Side-chain replacements in a minibinder against an HxlR family regulator

The surface covered by the binder is formed mostly by helices, with short stretches of adjoining loop. It belongs to a DNA-binding HxlR family transcriptional regulator from Actinomycetes, and the sequence used may be a single domain of that protein.

Target: MDRDEFVADCRVRAVTDLFAHTWDPVVLFTLSAGPHRRRELRDAIGGISDKVLTQALHRLLSSGLIDRRAHAEAPPRVVYALTGLGQSLVDGPISALGRWAEEHGDELLDAQERKDPFDPRGEAVDPLTIS

Starting binder, 94 residues: SESRELLRRFVDRLARLLRRRSGDPDLPALVERRFERARRRGRGDAEAIVAIALSVFAEAHQRGVPPDALLAILLLAPHYYQRARRAEAAERSS

Here is the predicted structure of the unmutated complex.
């Protein structure tokens, strides 16, 4: 096994794992607007269960994309925020994909509506044009 | 303003996306209702993009909108948010 290929593969997997979980990019995007307490995240996102939010926060903390900050108050105040790495991911590659989707998304949707290139019968014939 | 124009473009693109990809005719109308709600609450343009995107994503997810359309919301929203934030900052500096 080529050592450079293994390292590159691990780097790609770390990025693509973000999109393997529906709610992880949602949590990142929410935090791009500022730090949030757990309850604020749950309220802002809507539709996310406590269990799923806990799992998403754990994965994002473990990957170094978010921080958990505990403030010594009564009661203790805990907020989640993007790290510099997390902010760079949102501002860089996620924003770039959004820019591309803005520029070309209608083209992709139009093409998909006309035909599915992976359909085994992908060469649909319009009955009205067959003589 | 530029930030307001970006908010309007985001709302229009999101409604179009849902119109083309959703089997539920109420979802494009939801986008407009969430835009009006953000306006009534006095949200800034960039903040409104976040609020609209999250609310519409949650409802679309609950209604079974296909995963590729859900992903498109998550990609477009940060793009528009970042641009609107920059526009707001430039407006404050001028």
């Amino acid at each position: 096994m080529d050592r450079d290929e293994f390292v590159a593969d691990c780097r790609v997997r770390a990025v693509t794992d973000l999109f393997a979980h529906t709610w992880d990019p949602v949590v990142l995007f929410t935090l791009s607007a500022g730090p949030h307490r757990r309850r604020e995240l749950r309220d802002a996102i809507g539709g996310i269960s406590d269990k799923v939010l806990t799992q998403a926060l754990h994965r994002l903390l473990s990957s170094g994309l978010i921080d958990r900050r505990a403030h010594a108050e009564a009661p203790p105040r805990v907020v989640y925020a993007l790290t510099g790495l997390g902010q760079s991911l949102v501002d860089g590659p996620i924003s770039a994909l959004g820019r591309w989707a803005e520029e070309h998304g209608d083209e992709l949707l139009d093409a998909q509506e006309r035909k599915d290139p992976f359909d085994p019968r992908g060469e649909a014939v319009d009955p009205l044009t067959i003589s | 303003s530029e930030s307001r124009e970006l908010l309007r473009r985001f709302v229009d693109r999101l409604a179009r996306l849902l119109r083309r990809r959703s089997g539920d005719p109420d979802l494009p109308a939801l986008v407009e209702r969430r835009f009006e709600r953000a306006r009534r609450r006095g949200r800034g343009d960039a903040e409104a993009i976040v609020a609209i995107a999250l609310s519409v994503f949650a409802e679309a997810h609950q209604r079974g909108v296909p995963p590729d359309a859900l992903l498109a919301i998550l990609l477009l929203a940060p793009h528009y948010y970042q641009r609107a934030r920059r526009a707001e900052a430039a407006e404050r500096s001028s």

All structures and changes in binding described here are computed, and none has been checked by experiment. Each mutant is made from the best design so far and compared with it. The starting binder cannot be placed reliably on the target, so its residues have no assigned contacts.

Mutant 1. Ala77Tyr puts a large aromatic ring in place of a methyl group in the binder's fourth helix. The predicted result for binding is a loss relative to the starting design. The mutant has no reliable placement either, so contacts cannot explain the loss, and it is discarded.

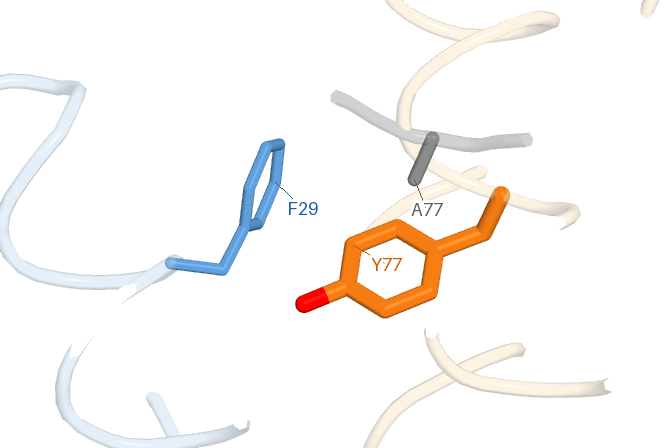
Ala77Tyr beside target Phe29, with the old side chain gray, the new one orange and target residues blue. Here and below, any dashes link polar atoms that lie close in one sampled model; the text follows the consensus of the predictions, so the two can differ.

Mutant 2. Ala77Met + His79Glu adds a flexible apolar chain and a negative charge to the same helix. With both introduced, the modelled complex is weaker. Its geometry remains uncertain, and neither replacement can be blamed individually. Both are dropped.

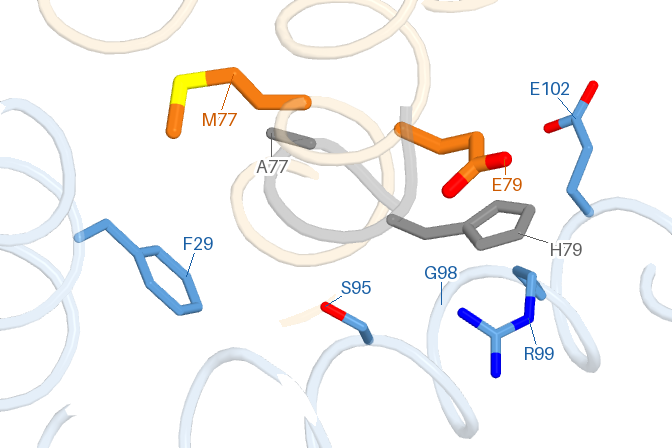
Ala77Met + His79Glu with target Phe29, Ser95, Gly98, Arg99 and Glu102.

Mutant 3. Ala58Pro replaces a helix-favoring residue in the binder's third helix. It is expected to leave the strength of the complex about the same. The mutant does adopt a defined position, with Pro58 against target Trp23 and Gly46. Proline tends to strain a helix, which may offset these contacts, and the starting design is retained.

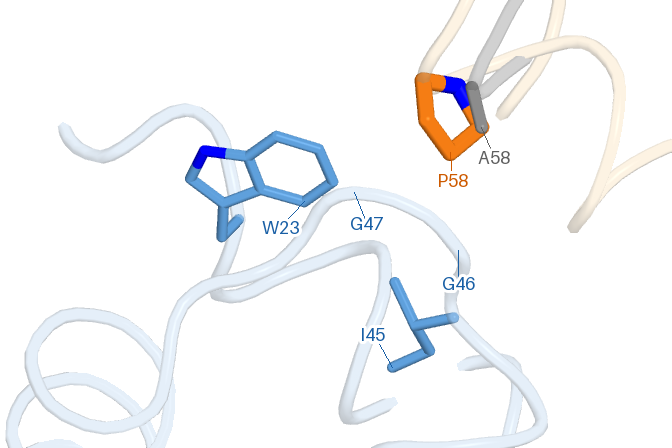
Ala58Pro near target Trp23, Ile45, Gly46 and Gly47.

Mutant 4. Arg20Lys + Val50Ala exchanges one positive side chain for another in the first helix and trims an apolar one in the third. Computed binding falls below that of the starting design. No dependable complex emerges to separate the two effects, and neither replacement is kept.

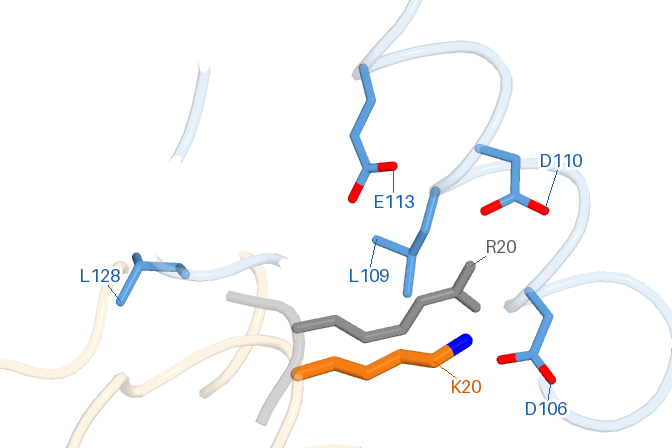
Arg20Lys near target Asp106, Leu109, Asp110 and Glu113.

Mutant 5. Pro78Lys swaps a compact ring in the fourth helix for a long, positively charged chain. When it is introduced, the predicted complex is weaker. The binder's position stays unresolved, leaving the cause unknown, and Pro78 remains.

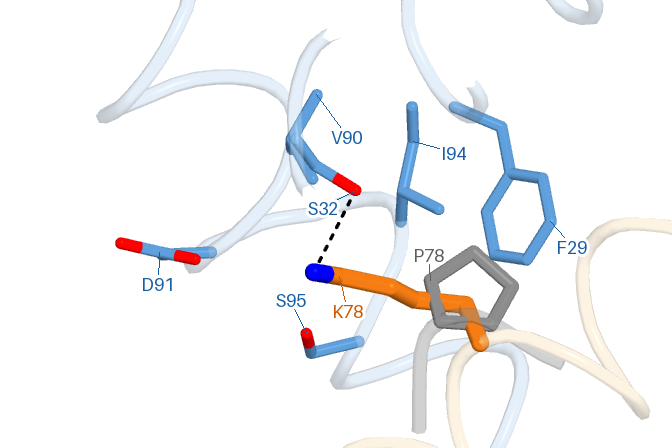
Pro78Lys among target Phe29, Ser32, Val90, Asp91, Ile94 and Ser95.

Mutant 6. His61Asn + Tyr81Trp puts a smaller polar group in the third helix and a larger ring in the fourth. The pair is expected to leave binding essentially unchanged. There are still no trustworthy contacts, and the replacements could be individually neutral or could cancel. Neither is carried forward.

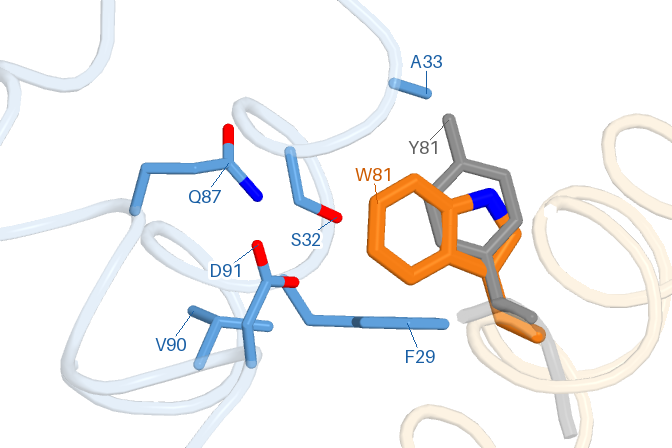
Tyr81Trp near target Phe29, Ser32, Ala33 and Asp91.

Mutant 7. Phe57Ser reduces an aromatic residue in the third helix to a small polar one. The calculation gives a loss in binding relative to the starting design. Removing apolar surface is a plausible cause, though no reliable complex is available to support it. The mutant is set aside.

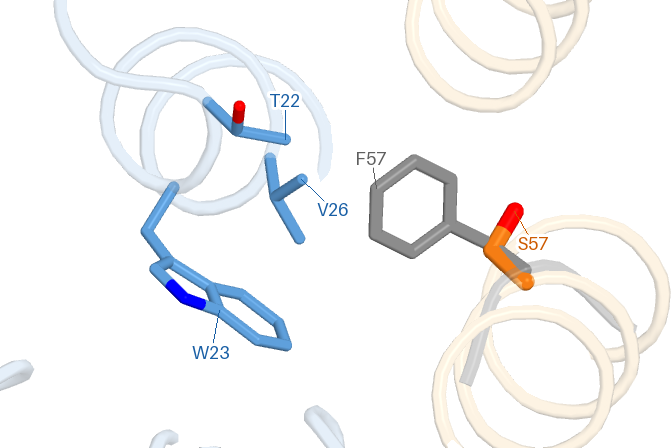
Phe57Ser beside target Thr22, Trp23 and Val26.

Mutant 8. Leu54Asp exchanges an apolar side chain in the third helix for a short acidic one. With it, the modelled complex is weaker. Placement is again uncertain, although aspartate is generally costly to bury and poor at supporting a helix. Leu54 stays.

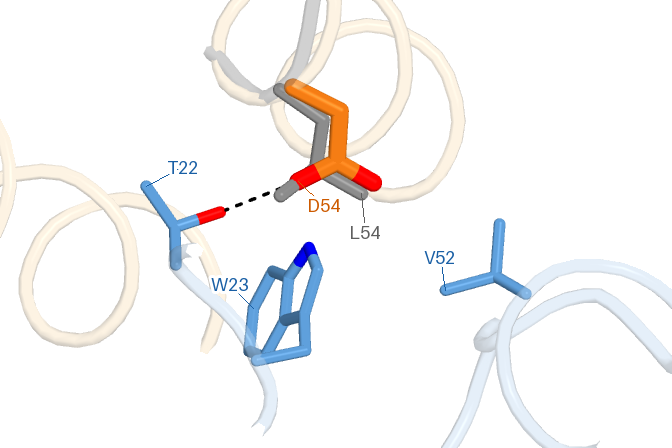
Leu54Asp near target Thr22, Trp23 and Val52, with the previous binder overlaid on the mutant's position.

Mutant 9. Ala77Leu places a branched apolar chain in the fourth helix. It is expected to weaken the complex. No contacts can be assigned, and it is not kept. Tyrosine, leucine and methionine (the last in a pair) have all accompanied losses here, which suggests limited room.

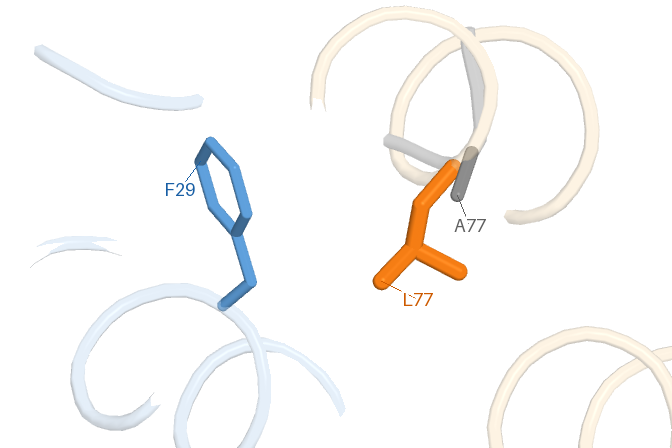
Ala77Leu next to target Phe29.

Mutant 10. Phe57Tyr adds a hydroxyl to the ring in the third helix. The predicted result is a large gain in binding over the starting design. The binder now has a well-defined position, in which Tyr57 lies against target Thr22, Trp23 and Val26 and hydrogen bonds to the Thr22 backbone. The ring suits this largely apolar patch, and the added bond may help settle the arrangement. This mutant becomes the best design so far.

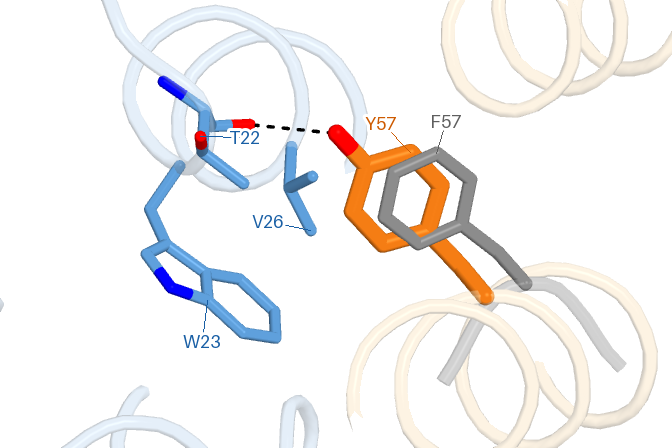
Phe57Tyr with target Thr22, Trp23 and Val26.

Mutant 11. Leu75Glu introduces an acid in the fourth helix, where the leucine touches target Leu97. The computed complex is far weaker. The binder loses its defined position, probably because a charged group cannot substitute for the apolar contact between two leucines. The replacement is rejected.

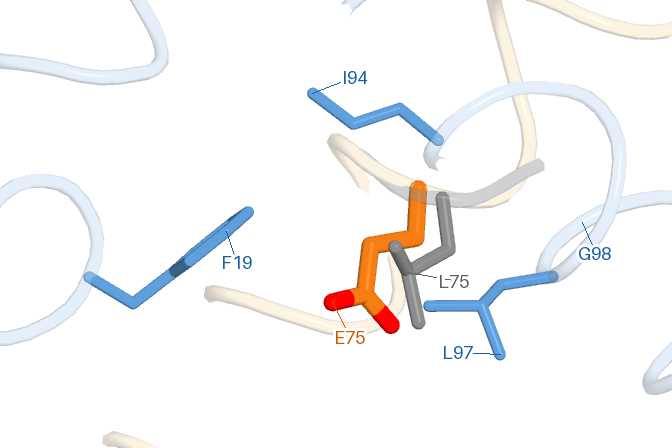
Leu75Glu near target Phe19, Ile94, Leu97 and Gly98, with the mutant overlaid on the earlier design's position.

Mutant 12. Leu75His offers a polar ring in place of the same contact with target Leu97. It is expected to weaken the complex greatly. Reliable placement is lost again, so a negative charge is not the only problem. The site appears to need an apolar side chain, and Leu75 is retained.

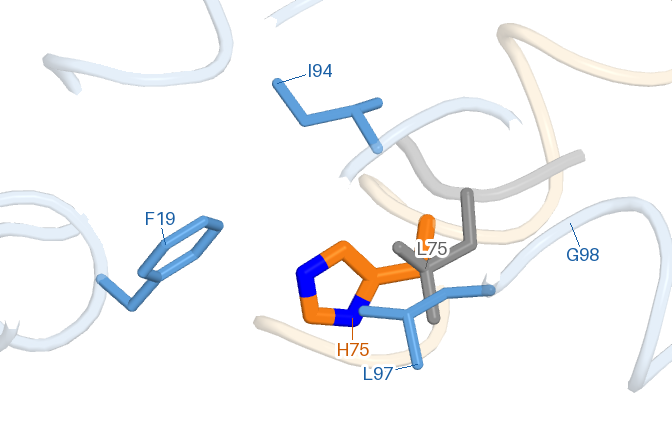
Leu75His among target Phe19, Ile94, Leu97 and Gly98.

Mutant 13. His79Tyr enlarges a ring in the fourth helix that rests on target Gly98 and Arg99. Predicted binding shows a large gain over the best design so far. Tyr79 keeps both contacts and extends to target Glu102. Elsewhere, binder Arg20 gains a salt bridge to target Asp110, while binder Arg21 and Leu76 reach target Leu109 and Glu102, respectively. Glycine leaves room for a broad ring, and filling that room may seat the neighboring parts of the binder better. Tyr79 is carried forward alongside Tyr57.

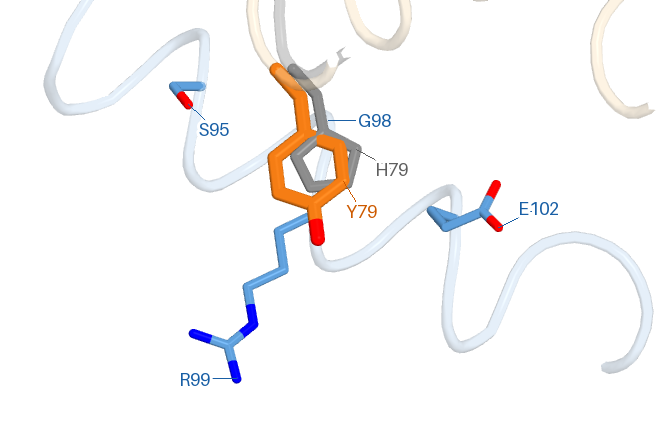
His79Tyr with target Ser95, Gly98, Arg99 and Glu102.

Mutant 14. Val50Tyr enlarges a third-helix residue that touches target Phe29. When it is introduced, the modelled complex is weaker. Yet Tyr50 contacts target Phe29, Thr30 and Ala33 and hydrogen bonds to the Thr30 backbone, and binder Ala53 and Leu54 also reach Phe29. Binder Tyr57, however, no longer packs against target Thr22. The bulky ring may shift the helix, but the contacts alone do not clearly explain the loss. Val50 stays.

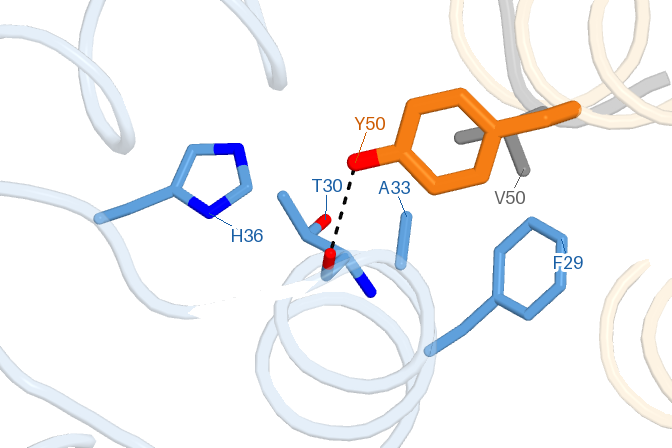
Val50Tyr near target Phe29, Thr30, Ala33 and His36.

Mutant 15. Leu54Lys puts a positive charge where the leucine lies against target Thr30 and Ala44. It is expected to weaken the complex sharply. The binder can no longer be placed with confidence, and the mutant is discarded. Together with Leu54Asp, this suggests that the uncharged patch tolerates neither sign of charge.

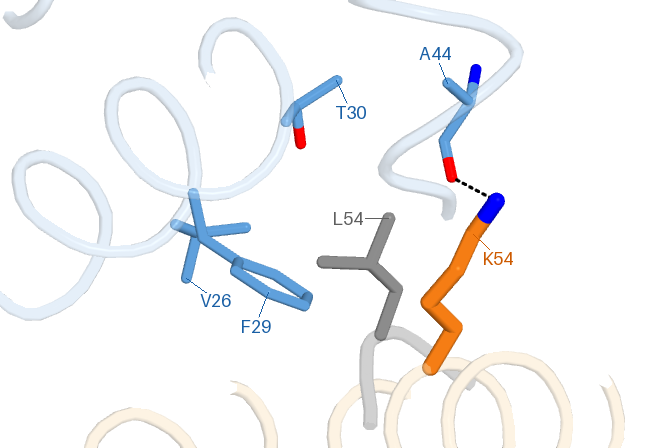
Leu54Lys among target Val26, Phe29, Thr30 and Ala44.

Mutant 16. Tyr80Glu replaces a fourth-helix residue that both packs against and hydrogen bonds to target Glu102. The computed outcome is a large loss in binding relative to the best design so far. Glu80 sits close to the like charge of Glu102. Binder Arg20 also loses its salt bridge to target Asp106, and binder Arg21 its contact with target Leu109. Repulsion and the missing ring probably both loosen this side of the interface, and Tyr80 is kept.

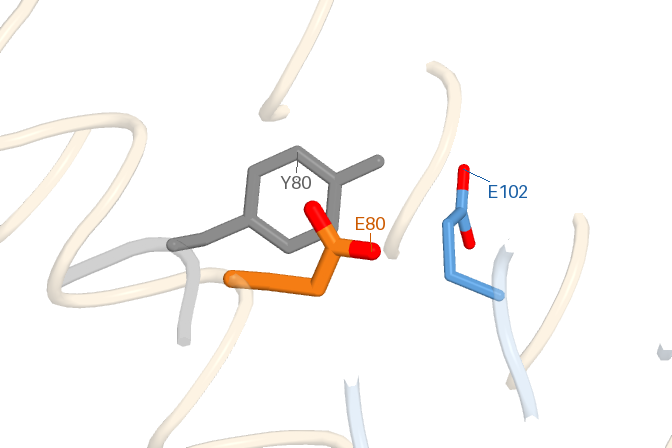
Tyr80Glu facing target Glu102.

Mutant 17. Tyr57Phe + Pro78Val alters two contact residues. Tyr57 lies on target Thr22, Trp23 and Val26 and bonds to the Thr22 backbone, while Pro78 touches target Phe29 and Ile94. With both replacements, the predicted complex is tighter. Phe57 keeps the packing without the hydrogen bond, and Val78 keeps the proline's contacts and adds target Ser95. Binder Leu74 gains a contact with target Phe29, and binder Arg85 a hydrogen bond to the backbone of target Ser32. Removing proline may relax the fourth helix, but neither replacement is tested alone in this design. The hydroxyl at position 57 is evidently dispensable here, and both replacements are kept.

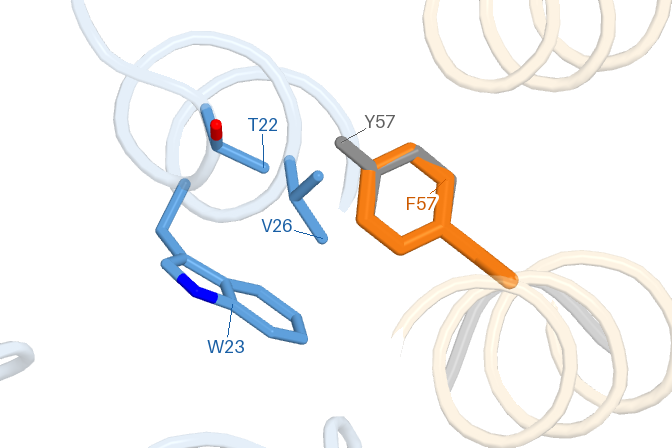
Tyr57Phe beside target Thr22, Trp23 and Val26.

Mutant 17 is the best design overall, with a confidently modelled interface and far better predicted binding than the start. Because position 57 has returned to phenylalanine, it differs from the starting binder only by Pro78Val + His79Tyr.

Final binder: SESRELLRRFVDRLARLLRRRSGDPDLPALVERRFERARRRGRGDAEAIVAIALSVFAEAHQRGVPPDALLAILLLAVYYYQRARRAEAAERSS

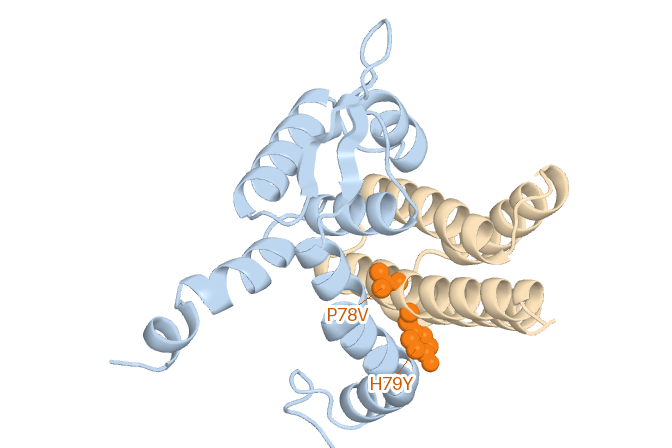
The whole final complex, with the target pale blue, the binder pale orange and the side chains that differ from the start as orange spheres.

The predictions favor a binder that covers the target's apolar center with uncharged side chains. In the third helix, this means an aromatic ring at position 57 against target Thr22, Trp23 and Val26, leucine at 54 against Thr30 and Ala44, and a modest valine at 50 against Phe29. In the fourth helix, it means leucine at 75 against target Leu97, a small residue at 77 beside Phe29, and a compact apolar one at 78 against Phe29 and Ile94.

Toward the target's acidic edge, the models favor tyrosines at binder positions 79 and 80, the first lying over Gly98 and Arg99 and the second hydrogen bonding to Glu102. Binder Arg13, Arg16 and Arg20 form salt bridges across target Glu102, Asp106, Asp110 and Glu113, although none is tested alone. The predictions disfavor charge at binder positions 54 and 78, polar or charged groups at 75, a small polar residue at 57, extra bulk at 50 and 77, and an acid facing target Glu102.